# Substitutions in a nanobody against a COQ10 START domain protein

The target was the coenzyme Q-binding protein COQ10 START domain-containing protein from Cyanidiaceae.

Target sequence: MPVQVNTSIEILAPASVIWDILCDFERYPEWNALFSNIRGELALGATLTVELDSGWRGRRFRSKLTQLRTGNELTWERKLVFGWVFRGRHSFRIEPTTNGCLFTHTASFSGITADVFPSGRFRKRLLRDFEAFNHGLKSRAEQMARTDVPSPPAAE

Starting nanobody, numbered sequentially rather than by an antibody scheme: QVQLQESGGGLVQAGGSLRLSCAGSGRLDDIAGAAWFRQAPGKEREFVSSIIIFIETTVYRDSVKGRFTIARDNAANAVYLQMNSLKPEDTAVYYCAANLNDDDLEYWGQGTQVTVSS

Predicted structure:
Amino acid sequence: MPVQVNTSIEILAPASVIWDILCDFERYPEWNALFSNIRGELALGATLTVELDSGWRGRRFRSKLTQLRTGNELTWERKLVFGWVFRGRHSFRIEPTTNGCLFTHTASFSGITADVFPSGRFRKRLLRDFEAFNHGLKSRAEQMARTDVPSPPAAE
Amino acid sequence: QVQLQESGGGLVQAGGSLRLSCAGSGRLDDIAGAAWFRQAPGKEREFVSSIIIFIETTVYRDSVKGRFTIARDNAANAVYLQMNSLKPEDTAVYYCAANLNDDDLEYWGQGTQVTVSS
């Protein structure tokens, strides 16, 4: 069975604001601590060099950008040896809601090596790191969206 | 430029042990994951064992579980397969495959012969 971490957070900002933050790899250190660096062309099929916080073993890796849907989805994947031996998949997804967007942040690991993985500590740590990432994204996106909204007239 | 090289194969009596090593030349200094495969004459290549470094996880084919151990060398540029309690059925050419953290290429060794006599 694939190991999966699935987190979500409501962000009171337009999808375009969230998307622009997610795609601006150079400014990631201003609001998140999980991805210390991401480099590469933002194009379907391109290879990204992804660097994680120093607390992660195997911190730098190359992954292929497999989904790129403006304002909606950014997904990258890495296989090791063969995909049936090990495959990692990481996704950002944005879905509009009545008051803003639902941001979904997932990772899944599959293949025979991932299937036997005693995932409790790893999964708990990944959940914690994803929740912190999501909160940083929410704070930055809502701050940017709030500064674009005109102040209502003064109430009595 | 980067090639994996297996070593440690040879002839051994049933019940004996061998250690296979898989090391790179050149820029093979940061392994993300590795696997061992084997192929007996006239048979298809089959999975033996794998290790994925960042999740610290190993897997073994059922027929070798408890007898074989895959691990990374402390020097961090090699992976080995310790094979104990060898059986004639383990006779095959053993191949190592690996990926590095810094690229998306898959590297293979040329194979090393293991022969287990009864």

All structures and binding changes described here were predicted by a computational model, not measured.

## Variant 1: I52P

Ile52, in the binder's CDR2, rested against the target's Leu80, Phe86 and Thr113. Replacing it with proline was predicted to impair binding severely. The variant could not be placed reliably on the target, perhaps because proline both removed a branched hydrophobic side chain and constrained the loop's backbone.

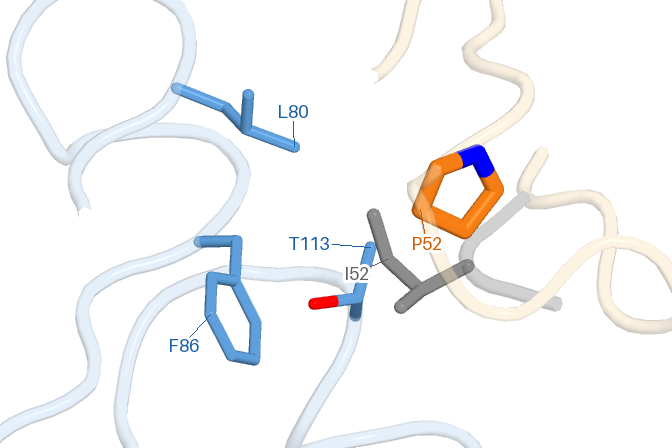
I52P beside target Leu80, Phe86 and Thr113, with the old side chain in gray, the new one in orange and target residues in blue. Throughout, dashed lines are the polar contacts of just the one model drawn; some don't hold up in repeat predictions, and the text doesn't count them.

## Variant 2: F54Y

This substitution added a hydroxyl to CDR2's Phe54, which sat among the target's Phe86, Phe109 and Phe122. The variant came out behind the starting design in the prediction. Its binding position was uncertain, but a polar group would plausibly be costly to bury among those rings.

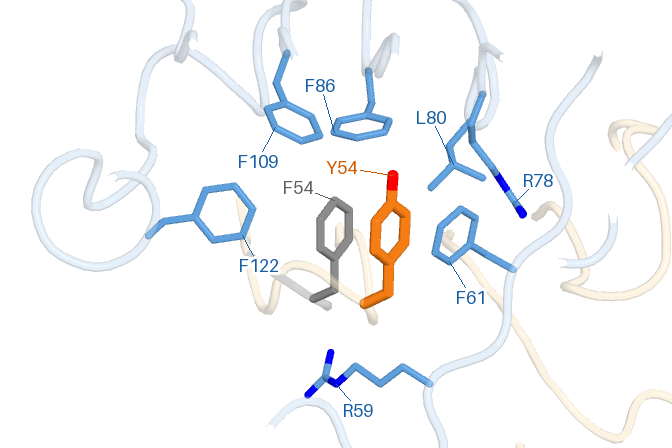
F54Y with nearby target residues, including Phe86, Phe109 and Phe122.

## Variant 3: D102N

Asp102 in CDR3 formed a salt bridge with target Arg60 and a backbone hydrogen bond to target Arg62. Changing it to asparagine was predicted to impair binding. The hydrogen bond survived, but the salt bridge disappeared, and the binder's Phe54 left target Phe86. Since the two side chains have nearly the same shape, the lost charge was the likeliest cause.

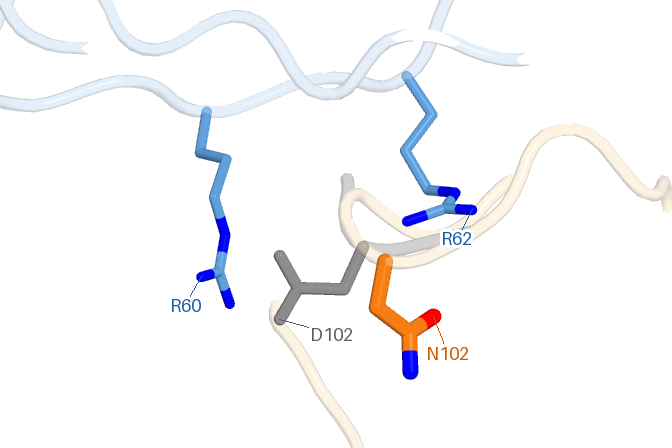
D102N next to target Arg60 and Arg62.

## Variant 4: D29T and N99S

Asp29 in CDR1 had no consistent contact with the target, while Asn99 in CDR3 lay against target Leu80 and hydrogen-bonded to the backbone of target Val81. With threonine and serine in their places, the variant came out ahead in the prediction and became the best design so far.

Thr29 still had no consistent partner, and Ser99 kept the same interactions with a shorter side chain. The contacts therefore did not explain the gain, and neither substitution could be credited alone. Both were carried forward.

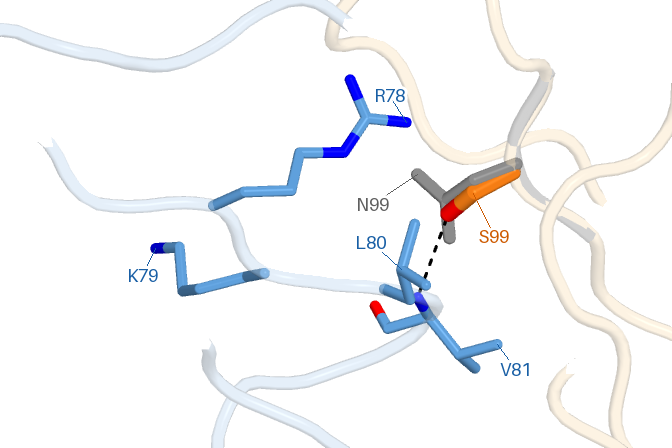
N99S near target Arg78, Lys79, Leu80 and Val81.

## Variant 5: I55L and T57D

Both positions were in CDR2, where Ile55 touched the target's Phe86, Phe117 and Phe122, and Thr57 touched its Thr113, Val116 and Phe117. In the prediction, the pair fell far behind the best design so far. No dependable model of the complex emerged. A carboxylate beside this largely hydrophobic patch was a reasonable suspect, though leucine's different branching may also have mattered.

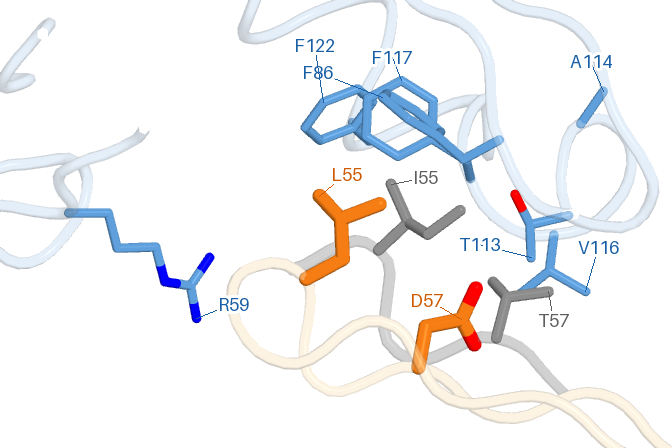
I55L and T57D with target residues including Phe86, Thr113, Val116, Phe117 and Phe122.

## Variant 6: A32Y

Tyrosine replaced the small Ala32 of CDR1, which contacted target Leu80. A large loss of binding was predicted. The new ring reached target Phe61, Arg78 and Phe86, but the binder's Phe54 lost its own contact with Phe86, and its Ser99 lost the hydrogen bond to target Val81. The extra bulk seemed to gain contacts by displacing more useful ones.

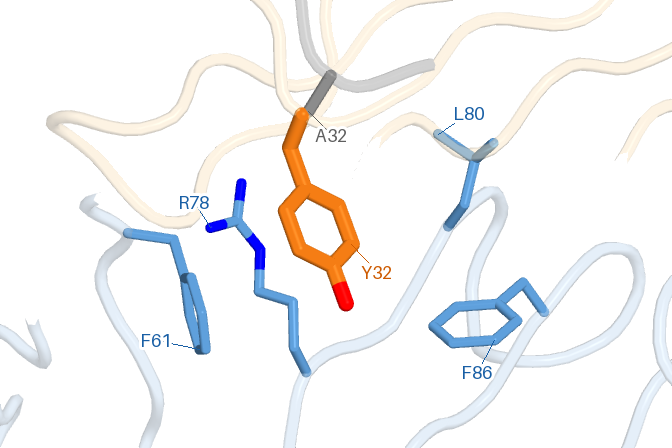
A32Y among target Phe61, Arg78, Leu80 and Phe86.

## Variant 7: S99V and D102G

In CDR3, Ser99 touched target Leu80 and bonded to the backbone of target Val81, while Asp102 paired with target Arg60. Together these substitutions were predicted to impair binding greatly.

Val99 still met Leu80 but had no hydroxyl for the hydrogen bond, and Gly102 only grazed target Arg60, Phe61 and Arg62. Losing both polar interactions probably mattered, although their shares could not be separated.

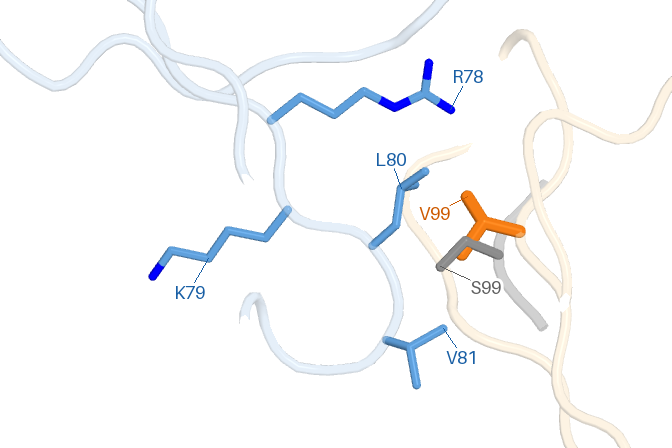
S99V beside target Arg78, Lys79, Leu80 and Val81.

## Variant 8: L100Q

Leu100 in CDR3 hydrogen-bonded to target Arg78 through its backbone. With glutamine there, the design came out far behind in the prediction. The nanobody's placement became uncertain, which the old contact did not explain, since glutamine offers the same backbone groups. An effect on the loop's shape was one possibility.

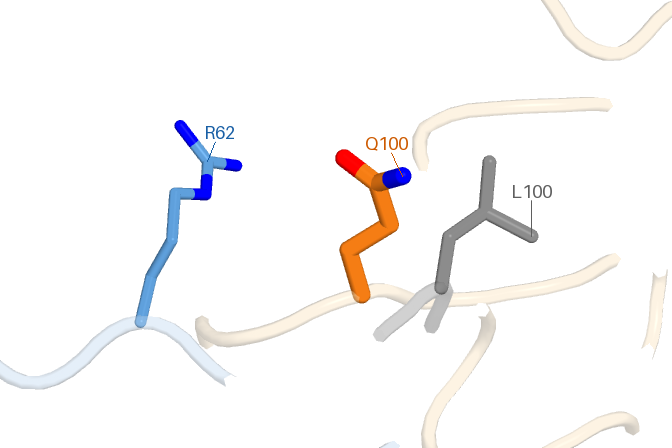
L100Q shown with target Arg62.

## Variant 9: A32N and G33A

These CDR1 neighbours faced the same stretch of the target, with Ala32 against its Leu80 and Gly33 just brushing its Val81. Predicted binding dropped sharply when both were replaced.

Asn32 kept the Leu80 contact and bonded to the backbone of target Arg60, while Ala33 made only glancing contacts. However, the nanobody shifted, and its Ser50 and Ile52 both lost target Thr113. This suggested there was little room for larger residues at one or both positions.

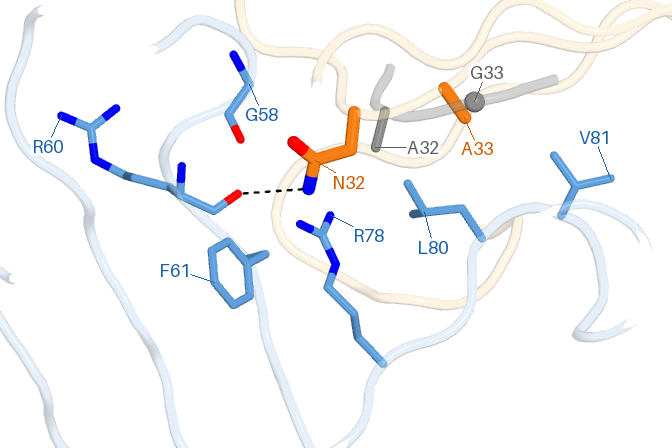
A32N and G33A with target residues including Arg60, Leu80 and Val81.

## Variant 10: E106R

This substitution reversed the charge of CDR3's Glu106, which lay against target Val81. It was predicted to improve binding and was kept in the best design so far.

Arg106 contacted both Val81 and Phe82 of the target and hydrogen-bonded to the Val81 backbone, although the binder's Ala35 lost touch with that valine. Arginine probably suited this loop because its long stem can lie along hydrophobic side chains while its tip donates a hydrogen bond.

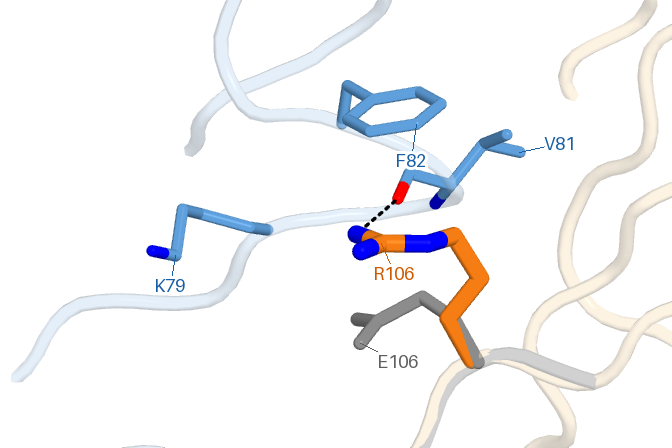
E106R next to target Lys79, Val81 and Phe82.

## Variant 11: T57I

Thr57 in CDR2, which met target Thr113, Val116 and Phe117, became isoleucine. The prediction put this variant behind the best design so far. Ile57 had the same partners, but the hydrogen bond from binder Ser50 to Thr113 was lost, as was the contact between binder Phe54 and target Phe122. The larger side chain may have nudged its neighbours out of position.

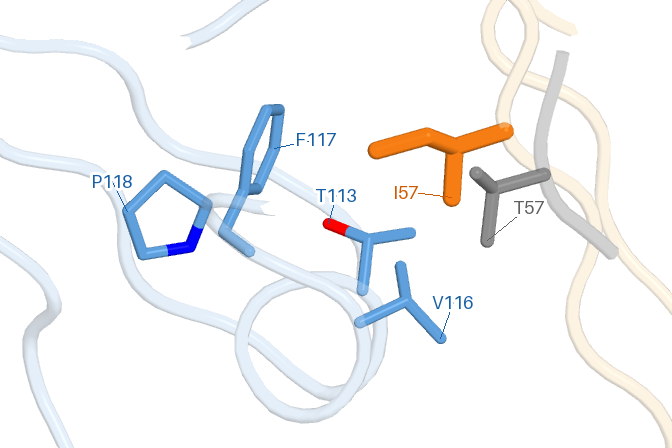
T57I against target Thr113, Val116, Phe117 and Pro118.

## Variant 12: A97E and N101T

Both CDR3 residues made only light contact in the best design so far, Ala97 with target Val81 and Asn101 with target Arg59 through Arg62 and Arg78. The pair was predicted to impair binding heavily.

Thr101 made a backbone-to-backbone hydrogen bond with target Arg62, as Asn101 had in the starting design. Glu97 reached target Phe82, while the binder's Trp108 lost it and its Ser50 lost the bond to target Thr113. Trading an aromatic partner for a charged one may have been costly, but neither substitution was tested alone.

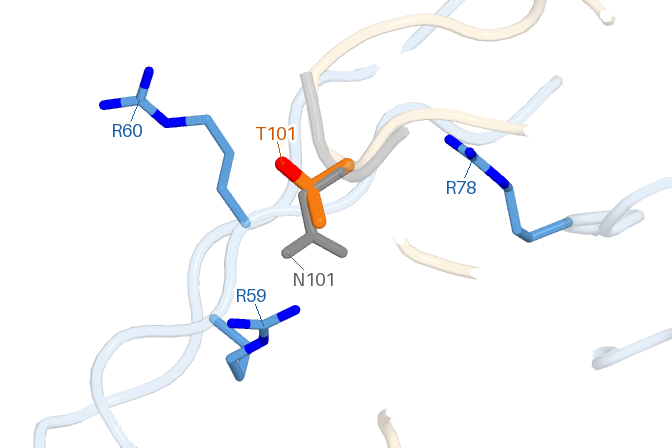
N101T near target Arg59, Arg60 and Arg78.

## Variant 13: T57S and R106D

The binder's Thr57 sat against target Thr113, Val116 and Phe117, and its Arg106 engaged target Val81 and Phe82. This combination came out far behind in the prediction.

Ser57, lacking threonine's methyl group, hardly reached its former partners, and binder Ser50 lost its bond to Thr113. Asp106 still touched Val81 and Phe82 and bonded to the backbone of both. The contacts pointed toward looser CDR2 packing, though the charge reversal could also have contributed.

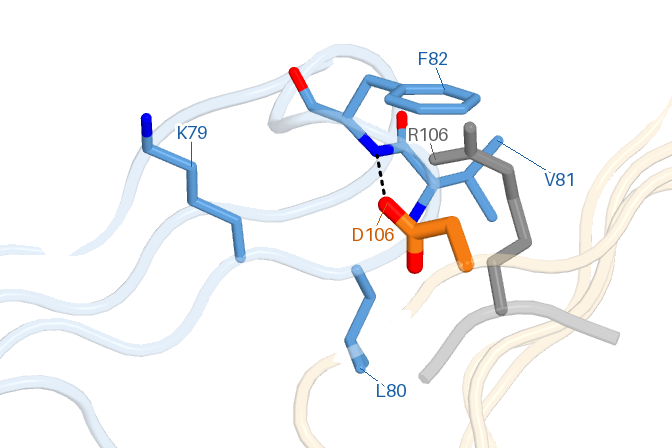
R106D beside target Lys79, Leu80, Val81 and Phe82.

## Variant 14: G33D and F54Y

Gly33 in CDR1 skimmed target Val81, and Phe54 in CDR2 now contacted target Arg59, Phe86 and Phe122. The model predicted a steep loss of binding and gave no trustworthy arrangement of the complex. F54Y alone had done less harm in the starting design, so Asp33 plausibly added to the penalty, although the backgrounds differed.

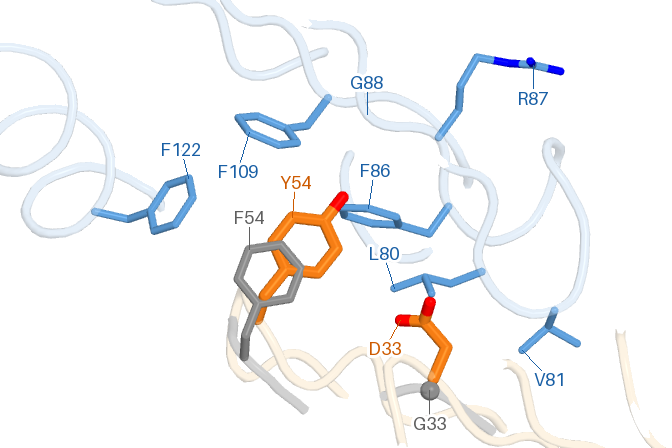
G33D and F54Y laid onto the earlier design's pose, with target residues including Val81, Phe86, Phe109 and Phe122.

## Variant 15: G33H and A34V

Gly33 and Ala34 in CDR1 each had only marginal contact with target Val81. Enlarging both left the variant far behind in the prediction. Its placement was too uncertain to read new contacts from. Small residues here may have been needed to accommodate the target loop or to preserve the nanobody's own shape.

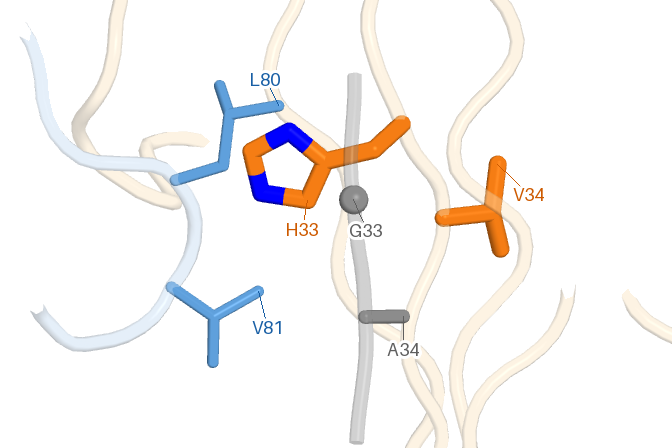
G33H and A34V near target Leu80 and Val81.

## Variant 16: L100N

Asparagine replaced CDR3's Leu100, whose backbone bonded to target Arg78. Predicted binding was essentially unchanged, and leucine was retained. Asn100 only brushed Arg78, and binder Ser50 lost its bond to target Thr113, so neither hydrogen bond appeared indispensable. The contacts did not show why asparagine was tolerated when glutamine was not.

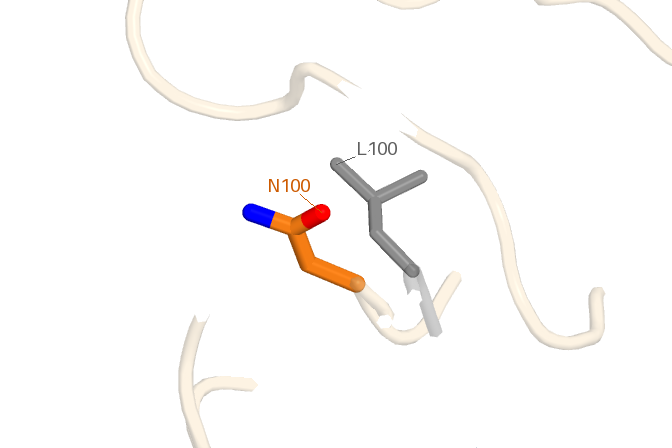
L100N, with no target residue close enough to be drawn.

## Variant 17: D104L

Asp104 in CDR3 hydrogen-bonded to target Thr47. With leucine in its place, the variant came out ahead in the prediction, and the substitution was kept.

Leu104 gave up the hydrogen bond but nestled against target Thr47, Arg62, Ser63, Lys64 and Arg78, and binder Asp102 regained its backbone bond to Arg62. Arginine and lysine have long hydrocarbon stems, which probably gave leucine a useful surface even in this positively charged area.

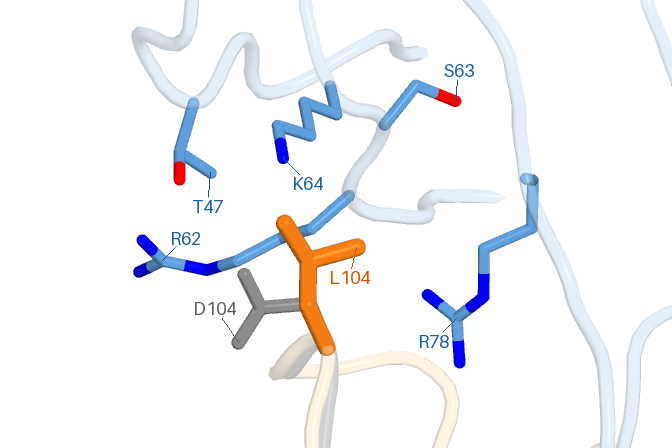
D104L among target Thr47, Arg62, Ser63, Lys64 and Arg78.

## The final design: D29T, N99S, D104L and E106R

Variant 17 was the best overall. It came out far ahead of the starting nanobody in the prediction, with a confidently modelled interface.

Final sequence: QVQLQESGGGLVQAGGSLRLSCAGSGRLTDIAGAAWFRQAPGKEREFVSSIIIFIETTVYRDSVKGRFTIARDNAANAVYLQMNSLKPEDTAVYYCAASLNDDLLRYWGQGTQVTVSS

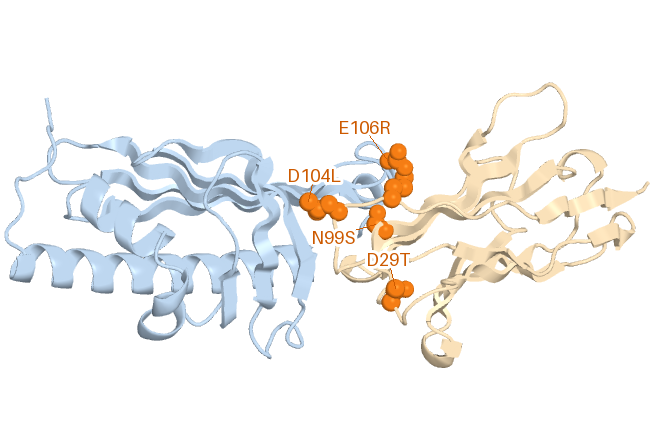
The whole final complex, with the target in pale blue, the binder in pale orange and side chains that differ from the start as orange spheres.

## What this target wants from a binder

The predictions favored a closely fitted, mostly hydrophobic CDR2. The binder's Ile52, Phe54, Ile55 and Thr57 covered target Leu80, Phe86, Thr113, Val116, Phe117 and Phe122, and every variant that altered them fell behind, even with conservative substitutions. Framework residues Phe37, Phe47 and Trp108 added aromatic contacts with target Phe82, Trp84 and Ile112, though they were never varied.

All the improving variants included a CDR3 substitution. There, the predictions favored a small hydrogen-bonding residue at 99, a negative charge at 102 facing target Arg60, leucine at 104 against the target's strands, and arginine at 106 along target Val81 and Phe82.

They argued against proline at binder position 52, a hydroxyl on the ring at 54 and bulk at 32. Larger residues at 33 and 34 and acidic ones at 57 and 97 also looked unfavorable, although these were seen only in paired substitutions. New contacts were favored mainly when the existing hydrophobic packing stayed largely in place.